Biochemist: A phenylalanine on a target loop, with a binder helix lying against it, stands out at this site. The target is a TIGR02757 family protein from Synergistota: MRPPKKDTLSEEARNLAGFLPRFEEAYRRLNRREFISPDPLEKLYLFETVEEREIVGLAISSIAYGRVAQILRNADRLLSVMGPSPRTFLMKTSAGDLSRLLGGFRHRFTSGDEMASFLAGIGKVLRKYGRLDAFFEDCIRRSGDLLGGAALFSGEILAGGGLGKSFLLPSPADGSACKRFFLFLKWMVRSDGVDPGGWKILGPENLVFPMDVHMFRMCSCLGLTKRKSPDLKTALEVTGLFRQFIPEDPVKYDFVLTRFGIRREMDAKAFVNMCLEGDELWREIGQTDI

The starting design is a 91-residue minibinder: MSKEEKKLLKLLMELAGGETEEEVEFLKLFVKAMLTKDEKKAKKLRKKVKKMMDEDGIEFDMGDAVDILRYMGEDEAAKLLKKTFDAIMSL

The two are predicted to dock like this:
């Protein structure tokens, strides 16, 4: 007497299987460029090339903490300092000049000196490897997997700028969920209606959810996790859950699912109820373009 | 304890904003829940914090809070914060 293969799915997997049509409909309606703003991702679209976007993406994702208005304001300050080509700026600007130019910069805990050191580390990597994707590929090769690659990426950029550990680029070796780094990877690796892509060194199947408070709350409300903390283990467990059904792009729905936690006109409770009860509210939810 | 409470509250307010009366009250209760030794009082505080999270839409990123405390050399506070958060979320 053996149960069907589907009967061995966890409760979380059965929940996800039932929600996937709803998630896909949300994706088709909302995973579009016009729903990005306000979001730090919008700053990448001020640049057209992968060579610029990877630098902007790393710098902006590193300060993607706190309120979105503060993030966007301070992102604009960084971009003003770096000018029209952040790549050219970092390639030619010394650590001393970076420290001077960022002397007035502060984003919550992050001082201008810390940001200058971080950007100096990025510049050093650019001079050695040409591009950040080439550097990350080398990190993965040397470490053997994605998480080890993330730890080398963080450690070597920070050390190259004369820093030890920094909240700008937390490491999995320190037990961080690394949500801002995984957000950066998602932006650069996925290419769809909102993620710009351009990195080819790995595919979306390798990505991990950037487990922020919005994604964690949504997953908890939908019974997609029993974990109590949005830590790295939770990010990996939830990503693994989605990978069972969408192995080619397990983080496909991240943007859409977090919109209900961020945009006031997108009612998270109504979306959760629709998923749990199967009701149709899509016309009103999906038609809120304001 | 009171001195330790003020230190943690200052750090978390700088991370979490503390820009509204509700946010400040949430952080005060959370820090008290972290540091209260009397389990009966601590449990009461955890229930009050849980209610605020469920009903008031307070944005608190526990992962960022833990990371910040670690990078500021406050490893024991980071462990306590995570333990307190896990206890609240188990209610």
């Amino acid at each position: 007497m053996r149960p069907p293969k589907k009967d061995t799915l966890s409760e979380e997997a059965r929940n996800l299987a039932g929600f996937l049509p709803r998630f896909e409909e949300a994706y088709r309606r909302l995973n579009r460029r016009e729903f990005i703003s306000p979001d730090p991702l919008e700053k990448l679209y001020l640049f057209e090339t992968v060579e610029e976007r990877e630098i902007v993406g790393l710098a902006i994702s590193s300060i993607a903490y706190g309120r979105v208005a503060q993030i966007l304001r301070n992102a604009d300050r960084l971009l003003s300092v770096m000018g029209p080509s952040p790549r050219t700026f970092l390639m030619k600007t010394s650590a001393g000049d970076l420290s001077r130019l960022l002397g007035g910069f502060r984003h919550r805990f992050t001082s201008g000196d810390e940001m200058a050191s971080f950007l100096a580390g990025i510049g050093k990597v650019l001079r050695k490897y040409g591009r950040l994707d080439a550097f990350f590929e080398d990190c993965i090769r040397r470490s053997g997997d994605l998480l080890g690659g993330a730890a080398l990426f963080s450690g070597e950029i920070l050390a190259g700028g004369g820093l030890g550990k920094s909240f700008l680029l937390p490491s999995p070796a320190d037990g961080s969920a690394c949500k801002r780094f995984f957000l950066f990877l998602k932006w650069m690796v996925r290419s769809d209606g909102v993620d710009p892509g351009g990195w080819k060194i790995l595919g979306p199947e390798n990505l991990v959810f950037p487990m922020d408070v919005h994604m964690f709350r949504m997953c908890s409300c939908l019974g997609l996790t029993k974990r109590k903390s949005p830590d790295l283990k939770t990010a990996l467990e939830v990503t693994g859950l989605f990978r069972q059904f969408i192995p080619e792009d397990p983080v496909k729905y991240d943007f859409v699912l977090t919109r209900f936690g961020i945009r006031r006109e997108m009612d998270a409770k109504a979306f959760v109820n629709m998923c749990l009860e199967g009701d149709e509210l899509w016309r009103e939810i999906g038609q809120t373009d304001i | 304890m009171s001195k330790e409470e003020k230190k943690l509250l200052k750090l978390l307010m700088e991370l979490a904003g503390g820009e509204t009366e509700e946010e400040v009250e949430f952080l005060k209760l959370f820090v008290k829940a972290m540091l209260t030794k009397d389990e009966k009082k601590a449990k009461k505080l955890r229930k009050k914090v849980k209610k605020m999270m469920d009903e008031d839409g307070i944005e608190f990123d526990m992962g960022d809070a833990v990371d910040i405390l670690r990078y500021m050399g406050e490893d024991e506070a980071a462990k306590l914060l995570k333990k307190t958060f896990d206890a609240i979320m188990s209610l």

How do they meet?

Structural biologist: All the structures and outcomes here are computed rather than measured, so real binding may differ. That phenylalanine is Phe167, touched by the binder's fourth helix. The first helix meets target Tyr65, Arg108 and Phe109, while binder carboxylates pair with target Arg67 and Lys179. Throughout, Tyr65, Arg67 and residues numbered above 100 are the target's, and the rest are the binder's.

Biochemist: Does the binder attach better after E59L and I68H?

Structural biologist: Yes, it is predicted to attach better. Loop residue Glu59 only grazes the target, whereas leucine rests against Val213 and Arg217, plausibly suiting their nonpolar parts. His68 keeps isoleucine's contacts with Phe109 and Phe167. Either mutation could be responsible, and both enter the parent sequence, the best design so far.

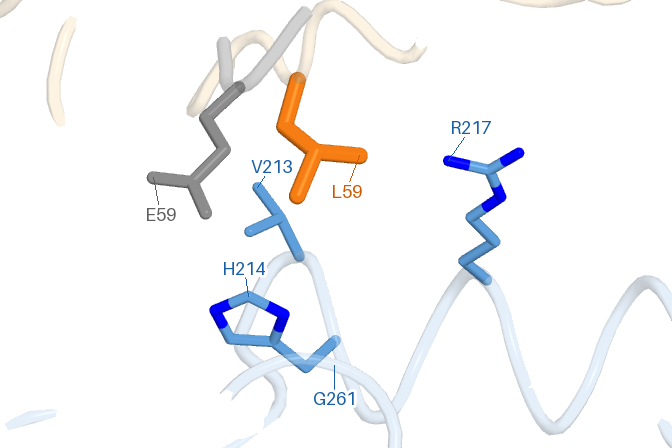
E59L is shown near target Val213 and Arg217, with the old side chain gray, the new one orange and target residues blue. Throughout, dashed lines are the polar contacts of just the one model drawn; the text goes by what most predictions agree on, which may be fewer bonds.

Biochemist: What is the net effect of M13Q, M53Y and R70N?

Structural biologist: A net loss in predicted binding. Tyr53, in the third helix, reaches Arg217, but Gln13 loses a backbone hydrogen bond to Arg108, and the shorter Asn70 loses arginine's bond to the Asp174 backbone. Those losses may outweigh the new contact.

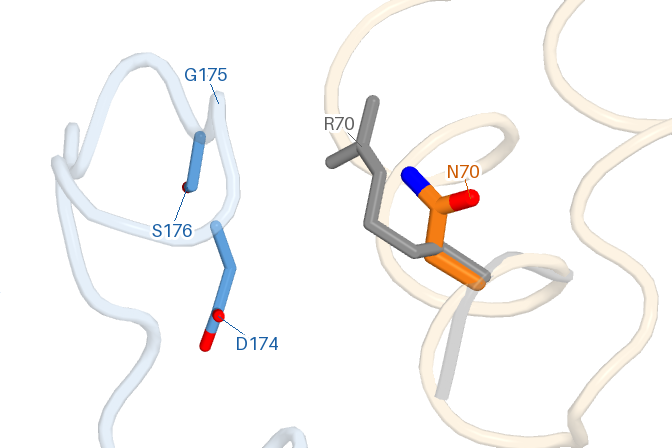
R70N is shown beside target Asp174, Gly175 and Ser176.

Biochemist: Do L15F, V31T and L59D make a weaker binder?

Structural biologist: Yes, much weaker in the prediction. Phe15 keeps Phe109 but loses leucine's contacts with Tyr65 and Phe167, and neighbouring Met13 and Glu14 lose their backbone bonds to Arg108, suggesting the ring fits poorly. Asp59 trades nonpolar packing for a salt bridge to Arg217. Position 31 stays off the interface.

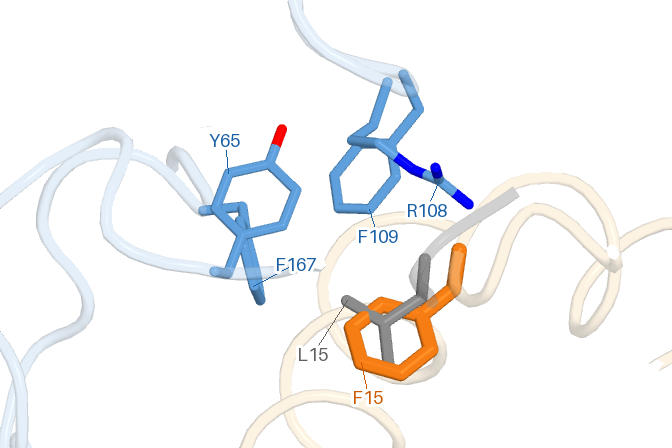
L15F is shown among target Tyr65, Arg108, Phe109 and Phe167.

Biochemist: Do E23Q, G57W and Y71L undermine what the parent sequence does well?

Structural biologist: Yes, they undermine its predicted binding. Neutral Gln23, in the second helix, gives up the salt bridge to Arg67. Leu71 still lies along Lys165 through Phe167 but lacks tyrosine's hydrogen bonds to Ser171 and Asp174. Trp57 adds packing around Arg217, apparently without compensating.

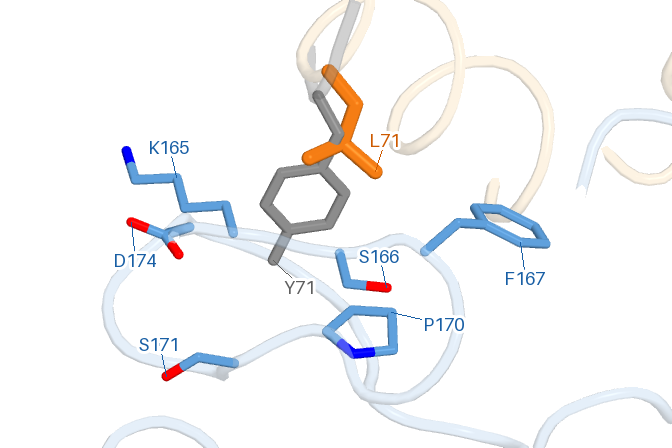
Y71L is shown with target Phe167, Ser171 and Asp174.

Biochemist: Does the mutant with E14N, Y71L and F85R attach better?

Structural biologist: No, it is expected to attach far less well. Asn14 loses the backbone bond to Arg108 and most contact with Phe109, and Leu71 again lacks tyrosine's bonds. Arg85, in the fifth helix, bonds to Ser229, though its charge may be unwelcome near Lys228.

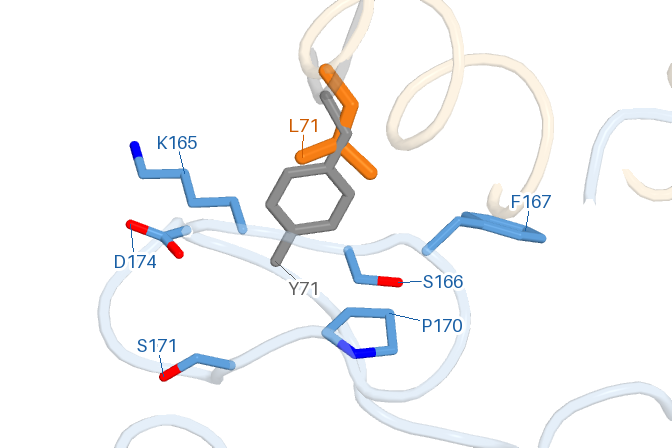
Y71L is shown along target Lys165, Ser166 and Phe167.

Biochemist: Where do E23D, D64E and F85Q leave binding overall?

Structural biologist: At a large predicted loss. Gln85 leaves Ser229, and Leu15 slips off Tyr65 and Phe167. Yet Asp23 keeps the Arg67 salt bridge, and Glu64 pairs with Arg180 as well as Lys179, so the contacts explain the size of the drop poorly.

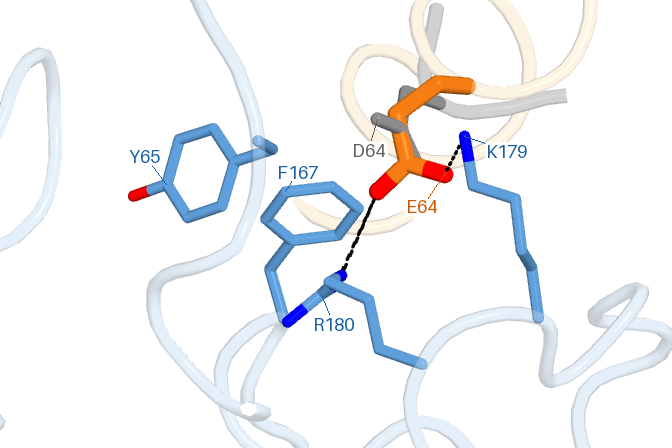
D64E is shown near target Phe167, Lys179 and Arg180.

Biochemist: Is the binder weaker with G18P, M72E and D86E?

Structural biologist: No, it is predicted to be stronger. The longer Glu86 keeps the hydrogen bond to Ser229 and adds packing against Lys228 and Ser229, despite nearing the like charge of Asp231. Pro18 only brushes Arg67 but might stiffen its loop, and Glu72 makes no lasting contact. The credit cannot be divided, and all three join the parent sequence.

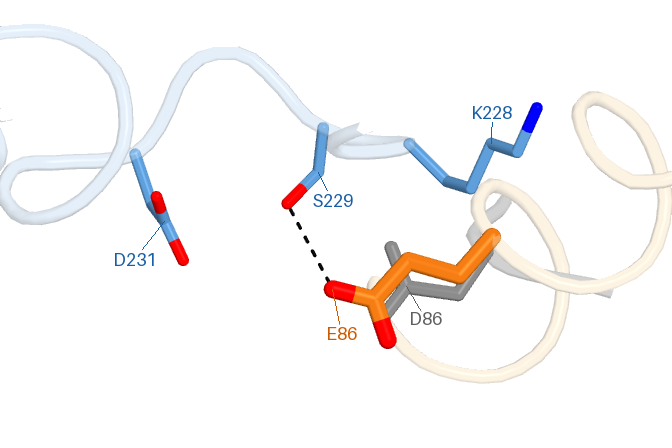
D86E is shown beside target Lys228, Ser229 and Asp231.

Biochemist: Do E23A, R70E and E86K undercut this parent sequence?

Structural biologist: Yes, predicted binding falls sharply. Ala23 cannot pair with Arg67, and Glu70 loses the bonds to the backbone of Asp174 and Gly175. Lys82 also loses its salt bridge to Asp231. Both charge reversals may bring repulsion, with Glu70 near Asp174 and Lys86 against Lys228.

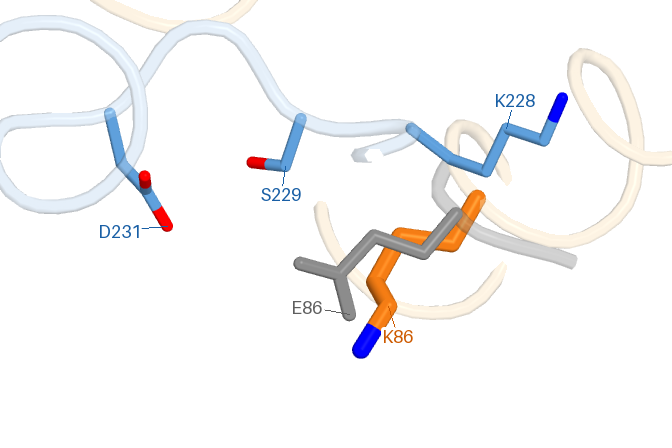
E86K is shown with target Lys228, Ser229 and Asp231.

Biochemist: Is attachment better after E23D and H68I?

Structural biologist: No, the modelled attachment is poorer. Asp23 keeps the charge but here loses Arg67, perhaps for lack of reach. Restored Ile68 touches the same phenylalanines as histidine, so the salt bridge is the more visible suspect, though it is not isolated.

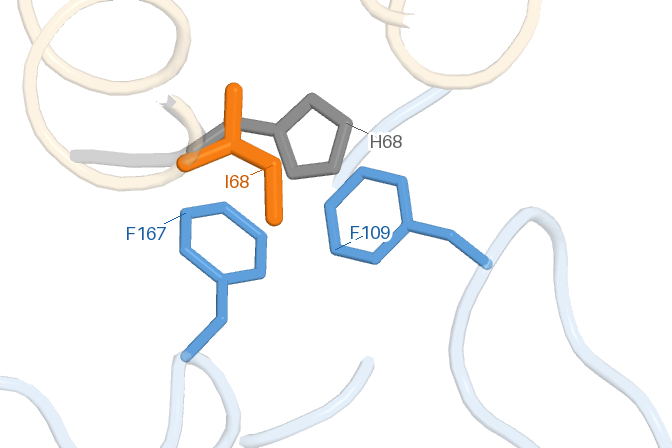
H68I is shown against target Phe109 and Phe167.

Biochemist: What do D61W and Y71N do on balance?

Structural biologist: They have no net effect on predicted binding. In the loop, Trp61 exchanges a salt bridge with Lys179 for contact with Val213, while Asn71 gives up tyrosine's hydrogen bonds and most of its packing. Either tryptophan compensates, or tyrosine matters less than its contacts suggest. The parent sequence stays.

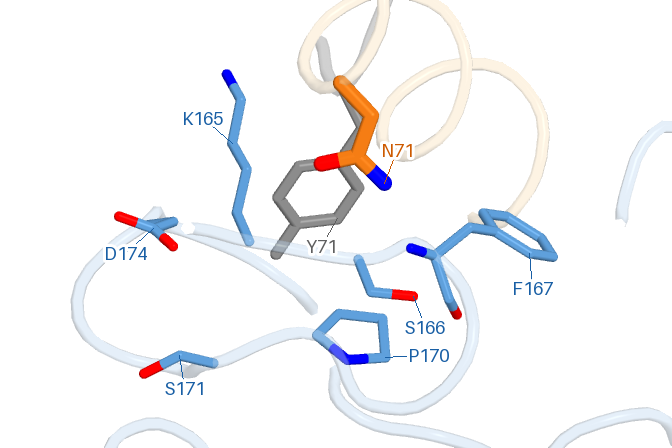
Y71N is shown near target Lys165, Phe167 and Asp174.

Biochemist: Do M13D, L15A and F85Y weaken the binder?

Structural biologist: No, computed binding is about unchanged. Ala15 loses side-chain contact with Tyr65 and Phe109 but retains the backbone bond to Arg108, which may be what counts. Tyr85 stays against Ser229 and Pro230 while losing Phe216, and position 13 remains marginal.

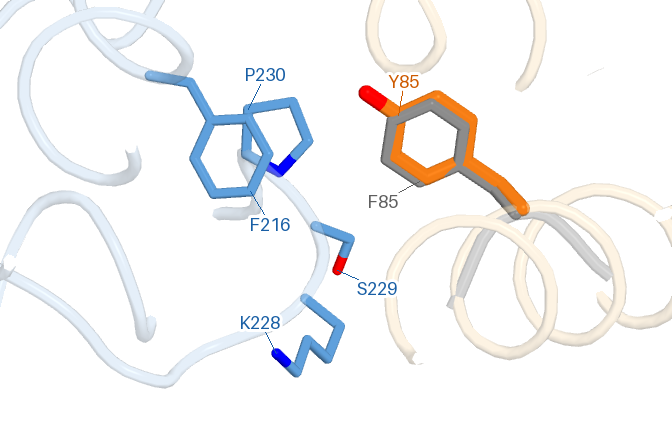
F85Y is shown beside target Phe216, Ser229 and Pro230.

Biochemist: Do E19Q and F85A erode what already works?

Structural biologist: No, this mutant is predicted to keep pace. Loop residue Gln19 replaces a salt bridge to Arg67 with a hydrogen bond, which may suffice. Ala85 loses the ring's contacts with Phe216, Ser229 and Pro230, so that packing looks dispensable here.

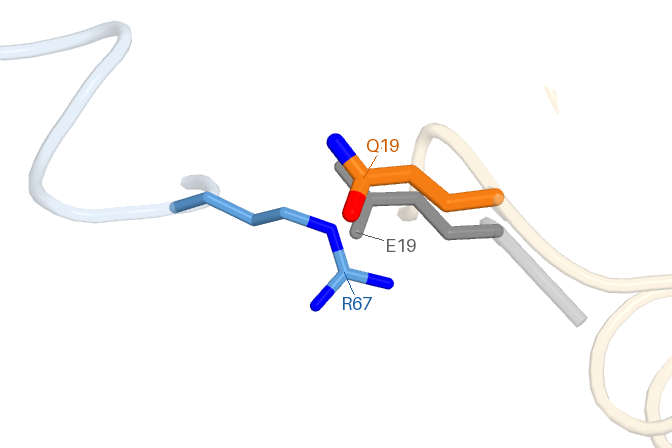
E19Q is shown next to target Arg67.

Biochemist: Does the binder hold on better with F60Y, D64N and Y71T?

Structural biologist: No, about as before in the prediction. Tyr60, like phenylalanine, hardly reaches Val213. Asn64 stays against Phe167 without the Lys179 salt bridge, and Thr71 keeps only Lys165 and Ser166. Leu15 regains Phe167, but the contacts do not clearly explain such tolerance.

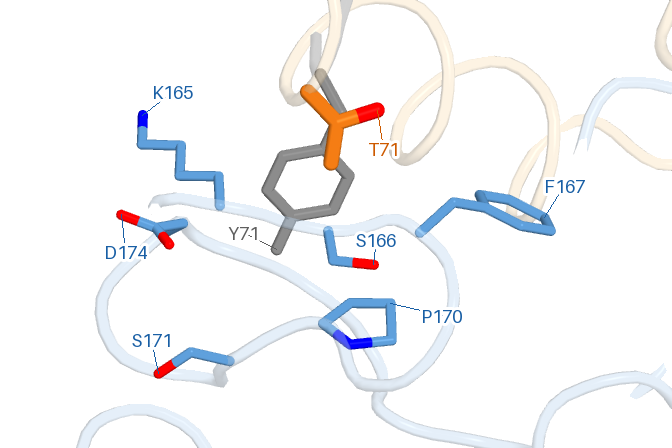
Y71T is shown with target Lys165, Ser166 and Phe167.

Biochemist: What is the net result of E14T, L15I and E86F?

Structural biologist: A loss in expected binding. Thr14 and Ile15 both lose their backbone bonds to Arg108, perhaps because side chains branched so near the backbone disturb the end of the first helix. Phe86 keeps Lys228 but loses the hydrogen bond to Ser229, which could also contribute.

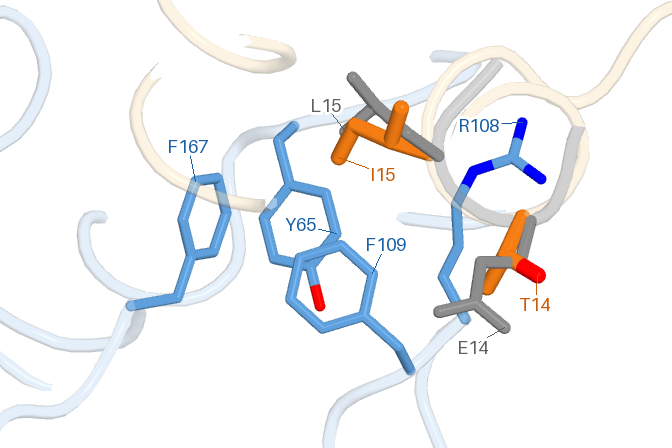
L15I and E14T are shown near target Tyr65, Arg108 and Phe109.

Biochemist: Is binding weaker with F60N and D64E?

Structural biologist: Yes, it is predicted to be weaker. Asn60 gains hydrogen bonds to Asp212, Val213 and His214, and Glu64 adds a salt bridge to Arg180, while Met89 leaves Lys228. These are mostly gains, so the contacts do not account for the result.

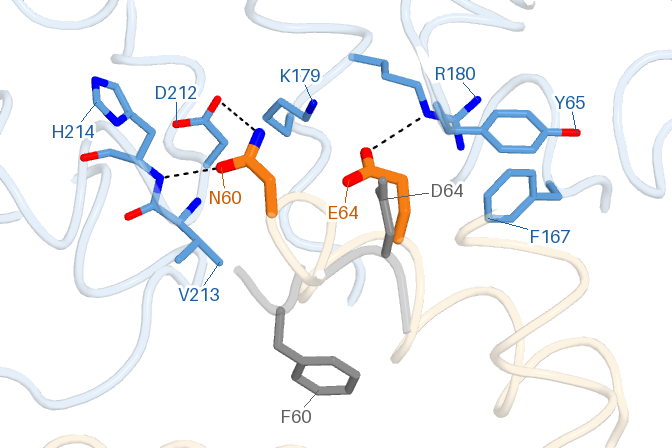
D64E and F60N are shown with target Lys179, Arg180, Asp212 and Val213.

Biochemist: Do F60L and D64E undermine the parent sequence?

Structural biologist: No, predicted binding keeps pace. Glu64 again pairs with Lys179 and Arg180, and Leu60 merely grazes Val213. This mutant differs from the previous one only at position 60, so leucine suits it better than asparagine, possibly because a nonpolar side chain supports the binder's own loop.

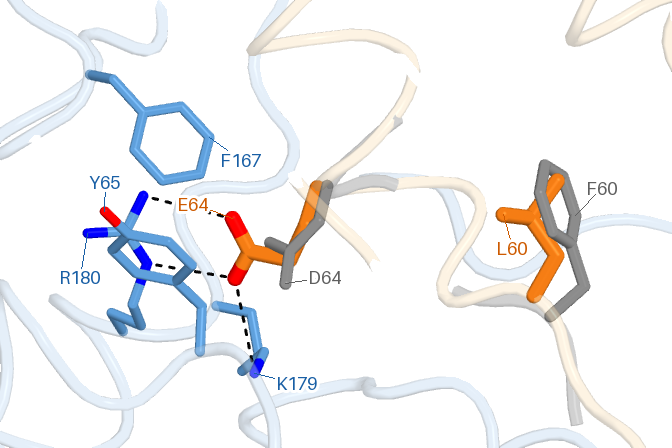
D64E and F60L are shown with target Phe167, Lys179 and Arg180.

Biochemist: Which design comes out best overall?

Structural biologist: The one carrying G18P, E59L, I68H, M72E and D86E. It is predicted to bind far better than the start, with a confidently modelled interface: MSKEEKKLLKLLMELAGPETEEEVEFLKLFVKAMLTKDEKKAKKLRKKVKKMMDEDGILFDMGDAVDHLRYEGEDEAAKLLKKTFEAIMSL

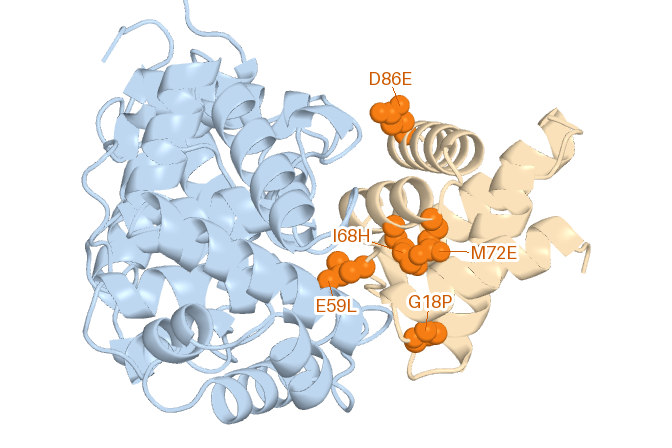
The final complex is shown with the target pale blue, the binder pale orange and side chains that differ from the start as orange spheres.

Biochemist: So what does this target want from a binder?

Structural biologist: The predictions favor a first helix whose backbone bonds to Arg108 at positions 14 and 15, and a glutamate at 23 reaching Arg67. They favor leucine at 59 against Val213, a nonpolar residue at 60, histidine at 68 against Phe109 and Phe167, arginine at 70 bonding to the Asp174 backbone, and glutamate at 86 beside Lys228 and Ser229. Most of these preferences are inferred from mutations made together.

Positions 19, 61, 64, 71 and 85 also line the interface but accept substitutions in some combinations. The predictions argue against threonine or asparagine at 14, isoleucine or phenylalanine at 15, shortening or neutralizing Glu23, asparagine at 60, and reversing the charges at 70 and 86. Extra salt bridges and hydrogen bonds do not by themselves ensure better predicted binding.